A histidine sits on a short loop between two helices of the target, a GTP-binding protein from Pseudomonadota. Just before it come a glycine, a valine and a glutamate, so that exposed backbone, a small hydrophobic knob and a negative charge all lie within a few residues of its ring.

Target sequence: MSQLVDNHPLARDLPEHKDTIHNLKMNDTHFSKTMEEYEVLDKEIVRAEQGVEHVADLELDGMKMKRVKMKDELLTMLQQA

The binder was an antibody Fv, which started as: VH: QVQLQESGPGLVKPSETLSLTCTVSGFSVTKASLHWVRQAPGKGLEWLGVITSKLKPFYNTPFTSRLTISVDTSKNQFSLKLSSVTAADTAVYYCARIDSKQNTHWGQGTLVTVSS VL: EIVLTQSPDFQSVTPKEKVTITCRASQSVDYILHWYQQKPDQSPKLLIKHASTLISGIPSRFSGSGSGTDFTLTINSLEAEDAATYYCQQVDEAPVTFGQGTKLEIK

Backbone model:
Amino acid sequence: MSQLVDNHPLARDLPEHKDTIHNLKMNDTHFSKTMEEYEVLDKEIVRAEQGVEHVADLELDGMKMKRVKMKDELLTMLQQA
Amino acid sequence: QVQLQESGPGLVKPSETLSLTCTVSGFSVTKASLHWVRQAPGKGLEWLGVITSKLKPFYNTPFTSRLTISVDTSKNQFSLKLSSVTAADTAVYYCARIDSKQNTHWGQGTLVTVSS
Amino acid sequence: EIVLTQSPDFQSVTPKEKVTITCRASQSVDYILHWYQQKPDQSPKLLIKHASTLISGIPSRFSGSGSGTDFTLTINSLEAEDAATYYCQQVDEAPVTFGQGTKLEIK
Repeated sequence: MSQLVDNHPLARDLPEHKDTIHNLKMNDTHFSKTMEEYEVLDKEIVRAEQGVEHVADLELDGMKMKRVKMKDELLTMLQQA
Repeated sequence: QVQLQESGPGLVKPSETLSLTCTVSGFSVTKASLHWVRQAPGKGLEWLGVITSKLKPFYNTPFTSRLTISVDTSKNQFSLKLSSVTAADTAVYYCARIDSKQNTHWGQGTLVTVSS
Repeated sequence: EIVLTQSPDFQSVTPKEKVTITCRASQSVDYILHWYQQKPDQSPKLLIKHASTLISGIPSRFSGSGSGTDFTLTINSLEAEDAATYYCQQVDEAPVTFGQGTKLEIK
């Protein structure tokens, strides 16, 4: 199997919300901003796990916890749409 | 004081395996991301791969079948093996590290020539 | 794979002049782009991380700017010791890639 690090794009993780994600990203400023921050954080985690940038273990764990929390916030917005 | 130094044979025959070791001091190999980068004579820099502080390697795509990066924690060293070499693998090979403050430190490089 | 294209390949400049080197990425790398200096027979030295953050100990005449696909390294008043080859590097997406290099000569 691949040496790839798994990223967490929201549309792939929540395929049942794909159309709503697209709609809110285009039409809701708060959702769009939160989605951007989530994508930035996800990329930061991927770079650290690939070793191309280095982050200490405890800090990486905290970033992963934050990613889960942001995904939950985005899911709440999707469910209320 | 962080230092990295590459060592290994300067001449390798075609089809054989190129083997280099980077000896590090001033940090533990388990506390940084450790990279190999090479530079063919007169050419630019080419990233080969990395081994993470969790001892997971990641390789540049053209090298995935030929390249192994590994760590010897007891000697505070990491190494590169590149199999089935050709003249195209002639280069200066650098080891480098990135720490959690994004400081980078490079070895001085070692020239490896692939020739019959 | 993200291709980084630098411009120019070579430049001969007079001391005290301002030098601008560009790096264009084949797709957005946000701001995750670094600049290195390499003098003959030496290993690369990191100058600027994340497009614009100057590394501690690097002279303030060096600066970086840009985001997305277009990036610039500026040397505001060139010193003789700045004769070197300069490389941009992206680390936004593996595999890590470098530009082809820009060689600066003084005088």

Residues are numbered sequentially along each chain, not by an antibody convention. Every structure and every change in binding described here was computed by prediction, and none was measured.

The first variant combined heavy-chain S53→D/D99→N with light-chain D30→M. The starting design had no reliable placement on the target, so the old residues had no assignable contacts. Computed binding went down. The variant could not be placed either, which left the loss unexplained, and the starting design was retained.

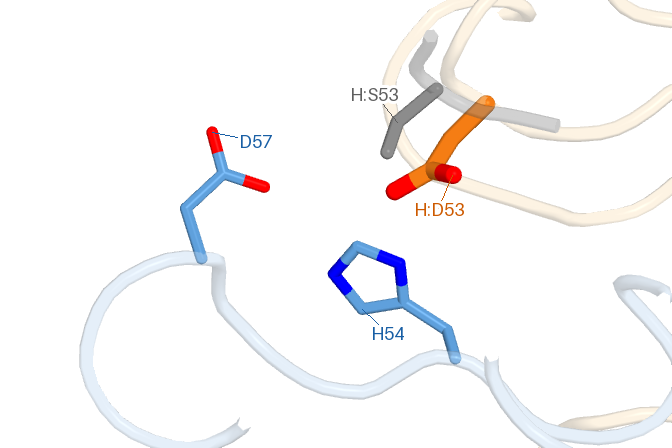
Heavy-chain S53→D is shown with target H54 and D57, the old side chain in gray, the new one in orange and the target residues in blue. Here and below, any dashes link polar atoms that lie close in one sampled model; the description keeps to bonds found in a majority of the models.

Heavy-chain S33→V replaced a small polar residue in CDR-H1, its partners unknown, with a branched hydrophobic one. This variant was expected to be a weaker binder than the start and was dropped. Its position on the target remained uncertain, so no contact could account for the result.

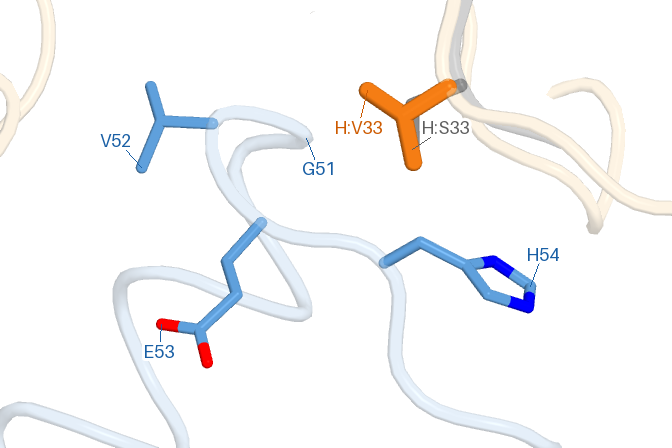
Heavy-chain S33→V is shown with target G51, V52, E53 and H54.

Heavy-chain K54→R/Q102→G and light-chain Y31→K altered CDR-H2, CDR-H3 and CDR-L1, again at residues without defined contacts. The modelled interaction stayed about the same, and the start remained the best design so far. The new arginine lay against target D57 and formed a salt bridge with it, while the glycine and lysine found no lasting partner. A plausible charge pair was thus not enough to lift this combination.

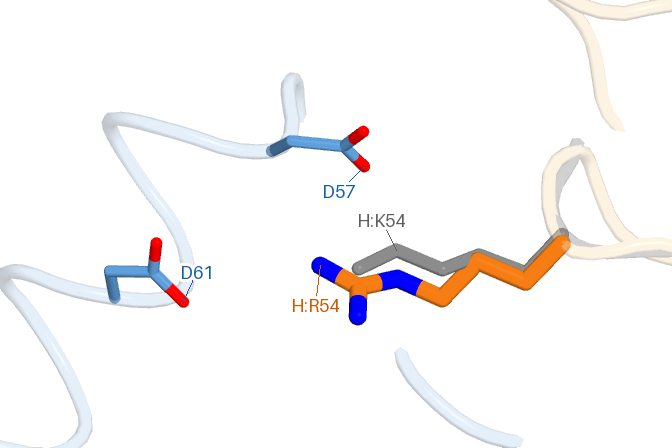
Heavy-chain K54→R is shown with target D57 and D61.

Heavy-chain D99→T removed a negative charge from CDR-H3, where the aspartate's contacts were unknown. Predicted binding weakened, with no dependable pose to show why. Both variants lacking this aspartate had lost ground, a tentative hint that it was useful, and it stayed.

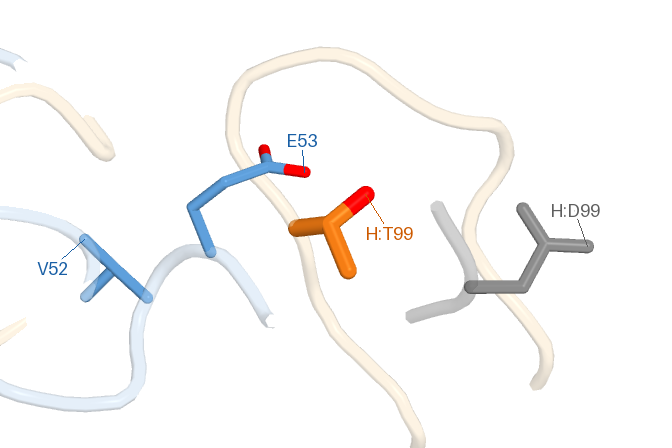
Heavy-chain D99→T is shown with target V52 and E53, the old binder laid onto the new pose.

Next door in CDR-H3, heavy-chain S100→E exchanged a serine with no assignable partner for a longer, acidic residue. The modelled interaction got stronger, and this became the best design so far. The antibody now had a definable pose, with the glutamate resting against target H54 and A56. Its extra reach probably helped it meet the loop, although the contact seen was packing and not a salt bridge.

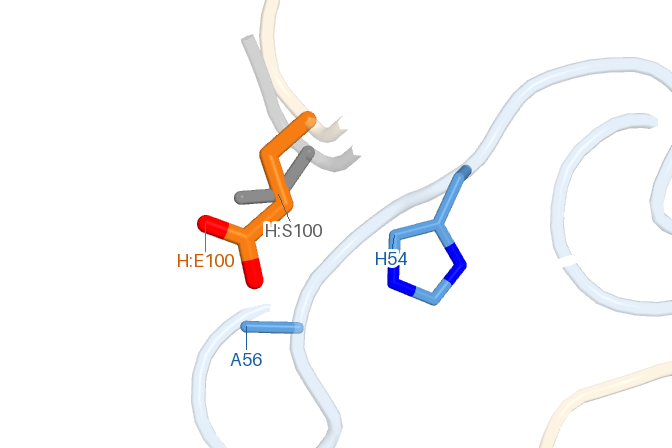
Heavy-chain S100→E is shown with target H54 and A56.

On that background, light-chain A94→L enlarged a CDR-L3 residue that only grazed target Q50 and V52. Computed binding went up, and the mutation was carried forward. The leucine packed against target Q50, as did heavy-chain T52, while heavy-chain H35 and I98 settled onto target V52. In exchange, heavy-chain K31 and S33 lost hydrogen bonds to target H54, and heavy-chain V50 left target G51. The gain may therefore have come from a shift of the whole interface as much as from the leucine itself.

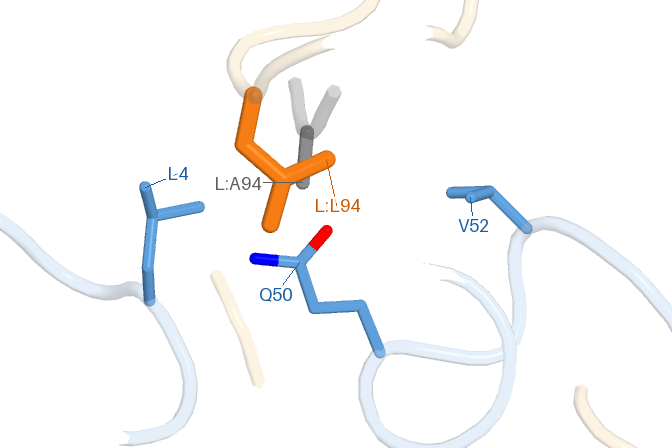
Light-chain A94→L is shown with target L4, Q50 and V52.

Heavy-chain S33→V was then tried in this new setting, where the serine lay against target G51. The result was a weaker predicted binder, and it was set aside. Valine kept the G51 contact, but heavy-chain T52 came away from target Q50, suggesting that the added bulk disturbed the neighbouring fit.

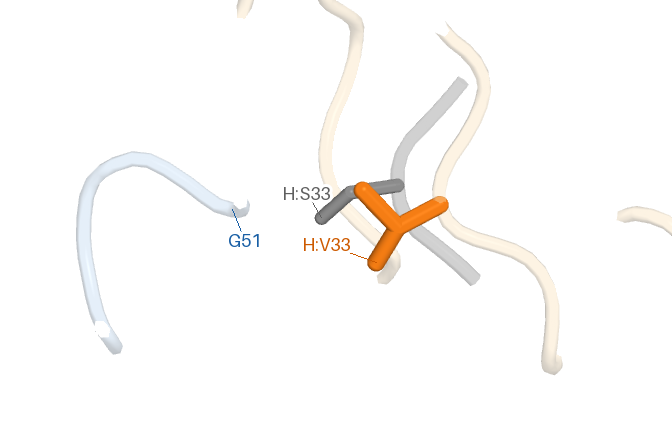
Heavy-chain S33→V is shown with target G51.

Heavy-chain E100→Q turned the glutamate that touched target H54 into its neutral amide. Computed binding fell sharply, and the antibody could no longer be placed with confidence. Because the two side chains are almost the same size, reach alone could not explain the glutamate's value. Its charge, or its particular way of accepting hydrogen bonds, probably mattered too.

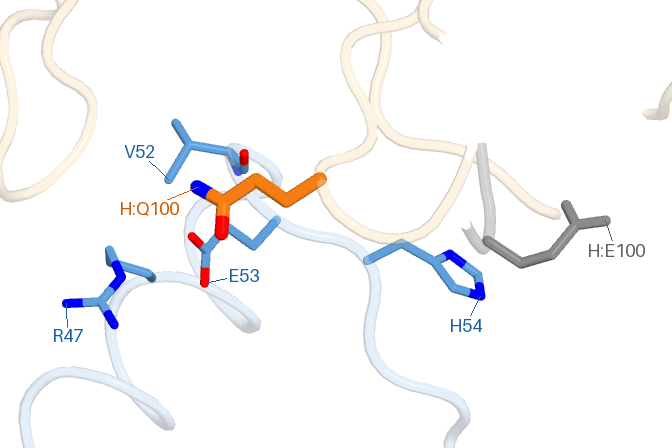
Heavy-chain E100→Q is shown with target R47, V52, E53 and H54, the variant laid onto the earlier design's pose.

Heavy-chain E100→T was combined with light-chain D92→F/E93→D. The heavy-chain glutamate touched target H54, light-chain D92 formed salt bridges with target K43 and R47, and light-chain E93 had no consistent partner. The modelled interaction got much weaker, and no reliable pose remained. Removing acidic residues from both the loop contact and the basic patch on the target helix was a likely cause, though their shares could not be separated.

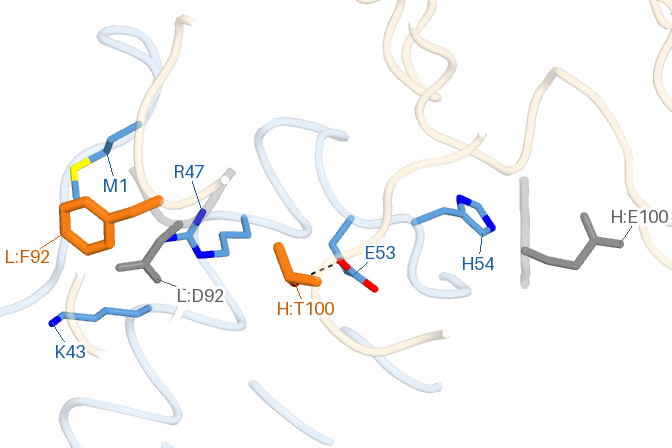
Light-chain D92→F and heavy-chain E100→T are shown with target K43, R47, E53 and H54.

Light-chain V91→W put the largest side chain in place of a CDR-L3 valine that packed against target V52. This variant was expected to be a far weaker binder. It had no trustworthy pose, but the simplest inference was that an indole ring did not fit where two valines had met.

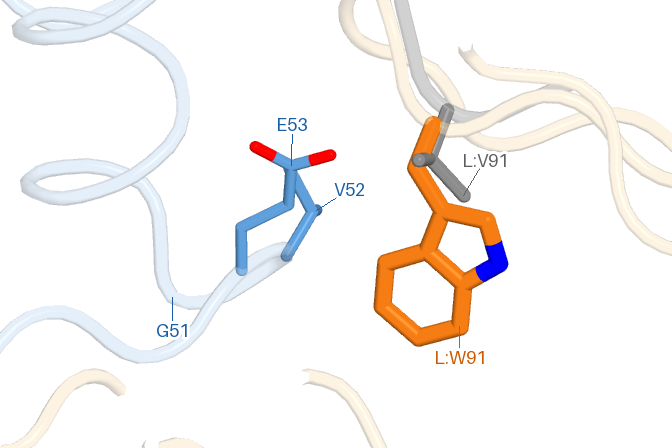
Light-chain V91→W is shown with target G51, V52 and E53, the variant laid onto the earlier design's pose.

Heavy-chain Y59→V shortened a CDR-H2 residue that had no persistent contact with the target. Computed binding was essentially unchanged, and the tyrosine was kept. Valine found no partner either, consistent with a side chain that contributed little to recognition.

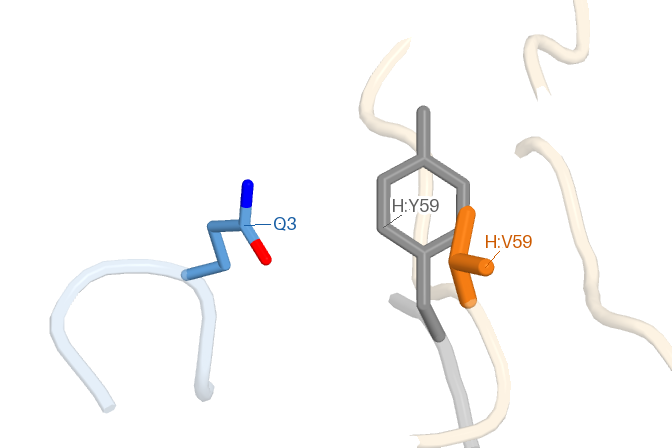
Heavy-chain Y59→V is shown with target Q3.

Heavy-chain H35→M came together with light-chain V91→Q/L94→H. The CDR-H1 histidine made a hydrogen bond to the backbone of target G51 and, like the light-chain valine, touched target V52, while the leucine lay on target Q50. Predicted binding dropped steeply, and the pose became uncertain. The mutations removed a hydrogen-bonding ring and made the surroundings of target V52 more polar, either of which could have been costly.

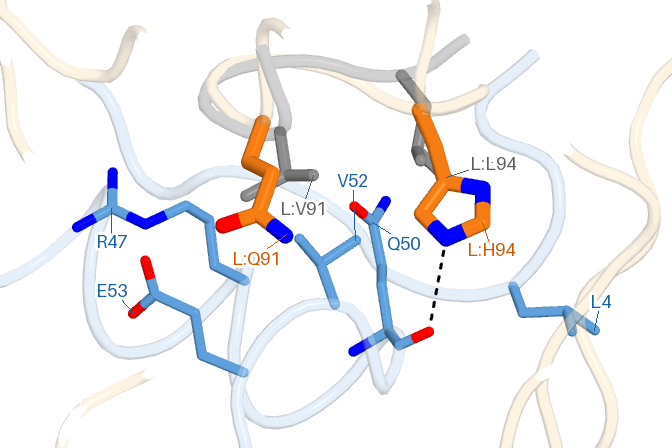
Light-chain V91→Q/L94→H is shown with target L4, R47, Q50, V52 and E53.

Heavy-chain T52→V swapped a hydroxyl for a methyl group on a CDR-H2 residue that rested against target Q50. The modelled interaction got weaker, so the threonine stayed. Valine preserved the local packing, but heavy-chain K54 lost its salt bridge to target D57 and ended up near the like-charged target K64. The hydroxyl may have helped hold CDR-H2 in an arrangement that kept those charges favourably paired.

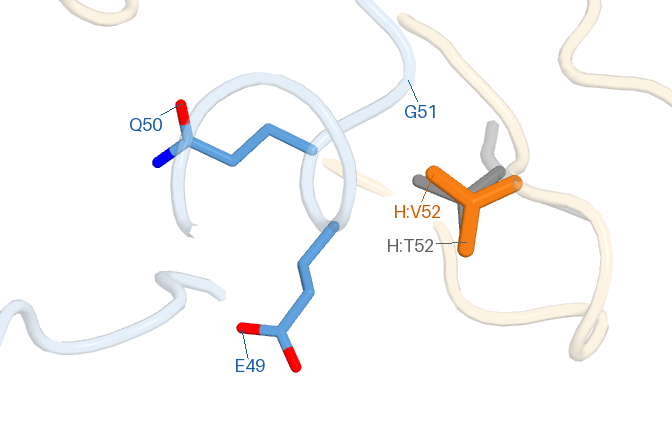
Heavy-chain T52→V is shown with target E49, Q50 and G51.

Another variant joined heavy-chain S33→V to light-chain I32→L/L94→A. The serine touched target G51, the CDR-L1 isoleucine touched target R47, and the leucine touched target Q50. Computed binding rose, making this the best design so far. The valine reached both G51 and H54 of the target, the new leucine stayed on R47, and the restored alanine merely brushed Q50 and V52.

Elsewhere, heavy-chain V50 regained target G51, heavy-chain F58 met target E49, and heavy-chain I98 made a backbone hydrogen bond to target H54. The packing by heavy-chain H35, T52 and I98 that had arrived with light-chain L94 disappeared. Since heavy-chain S33→V had twice been unfavourable alone, its effect apparently depended on its neighbours, and no single mutation could be credited.

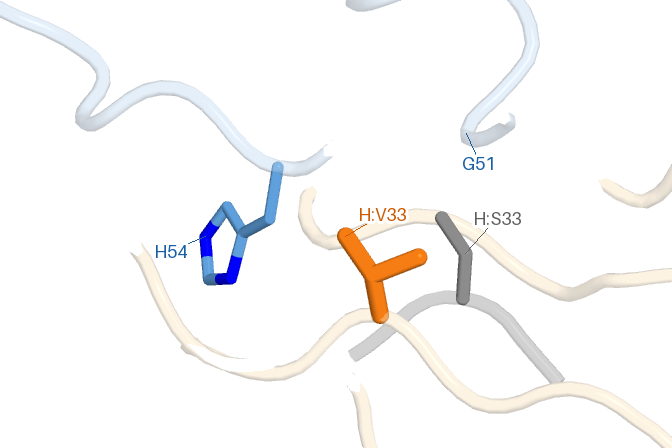
Heavy-chain S33→V is shown with target G51 and H54.

From this design, light-chain V91→M lengthened the valine that now lay against target V52 and E53. Computed binding went down. Methionine kept only the V52 contact, light-chain H50 lost its hydrogen bond to target E53, and light-chain V96 left target V52. New hydrogen bonds from heavy-chain S53 to target D57 and from the light-chain A94 backbone to target Q50 did not compensate. As with tryptophan, a larger residue seemed to spoil a close fit.

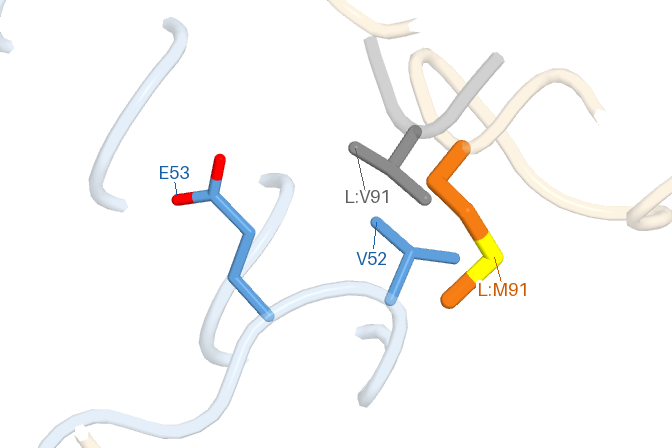
Light-chain V91→M is shown with target V52 and E53.

Light-chain H50→P replaced the CDR-L2 histidine that hydrogen-bonded to target E53. The variant was expected to be a much weaker binder. Proline made no lasting contact, and light-chain V91 also lost touch with target E53, although light-chain A94 gained packing and a backbone hydrogen bond at target Q50. Depriving the carboxylate of its partner was probably costly, and proline may also have distorted the antibody loop.

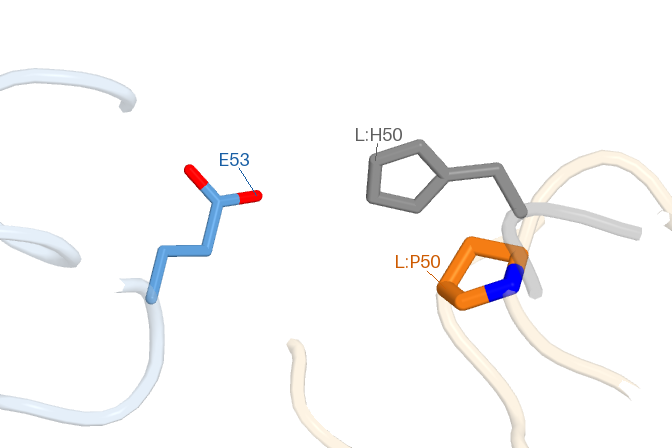
Light-chain H50→P is shown with target E53.

Heavy-chain I98→T/E100→W was paired with light-chain D92→W. The isoleucine's backbone bonded to target H54, the glutamate lay on target H54 and A56, and the aspartate formed a salt bridge with target R47. The modelled interaction got far weaker.

Threonine kept the backbone bond and packed against target H54, to which the heavy-chain tryptophan also made a backbone hydrogen bond. The light-chain tryptophan covered target K43 and R47, with a backbone bond to the latter. Light-chain E93 paired with target K43 and heavy-chain S53 with target D57, but heavy-chain H35 lost its bond to target G51. These new contacts apparently could not make up for the missing carboxylates and that hydrogen bond.

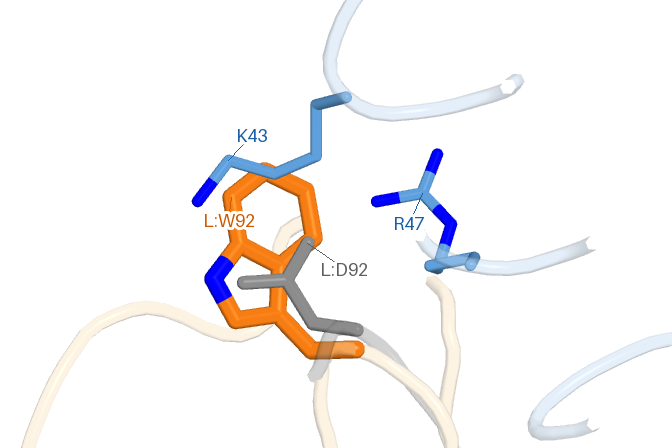
Light-chain D92→W is shown with target K43 and R47.

The best design overall differed from the start by heavy-chain S33→V/S100→E and light-chain I32→L. It was predicted to bind far more strongly than the start, with an interface modelled at moderate confidence.

Its sequence was: VH: QVQLQESGPGLVKPSETLSLTCTVSGFSVTKAVLHWVRQAPGKGLEWLGVITSKLKPFYNTPFTSRLTISVDTSKNQFSLKLSSVTAADTAVYYCARIDEKQNTHWGQGTLVTVSS VL: EIVLTQSPDFQSVTPKEKVTITCRASQSVDYLLHWYQQKPDQSPKLLIKHASTLISGIPSRFSGSGSGTDFTLTINSLEAEDAATYYCQQVDEAPVTFGQGTKLEIK

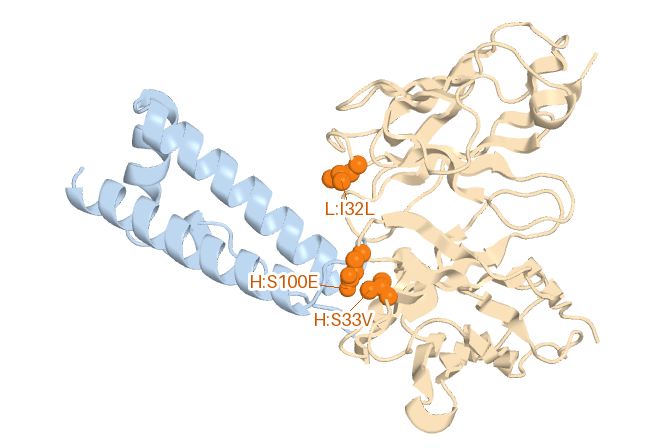
The whole final complex is shown with the target in pale blue, the binder in pale orange and the side chains that differ from the start as orange spheres.

The predictions favoured a binder that closely surrounded the target loop from G51 to H54. A glutamate at heavy-chain 100, against target H54 and A56, was the clearest preference, since neither serine nor glutamine matched it. Target V52 was best served by a compact hydrophobic residue at light-chain 91, alongside light-chain V96, and target E53 by a hydrogen-bonding partner such as light-chain H50.

Support for heavy-chain H35 at the backbone of target G51, and for an acidic light-chain 92 opposite target R47, came from combined mutations and was less certain. Valine at heavy-chain 33 was favoured only in the company of light-chain L32 and A94. Heavy-chain F58 spread its ring over target Q3, V5, E49 and Q50, and heavy-chain Q102 met target E53 and H54, but neither was tested alone.

The changes to avoid, by these predictions, were neutralising heavy-chain E100, enlarging light-chain V91, putting proline at light-chain 50 and removing the hydroxyl of heavy-chain T52. Variants that traded acidic contact residues for large aromatic ones also fared poorly, even when they added contacts.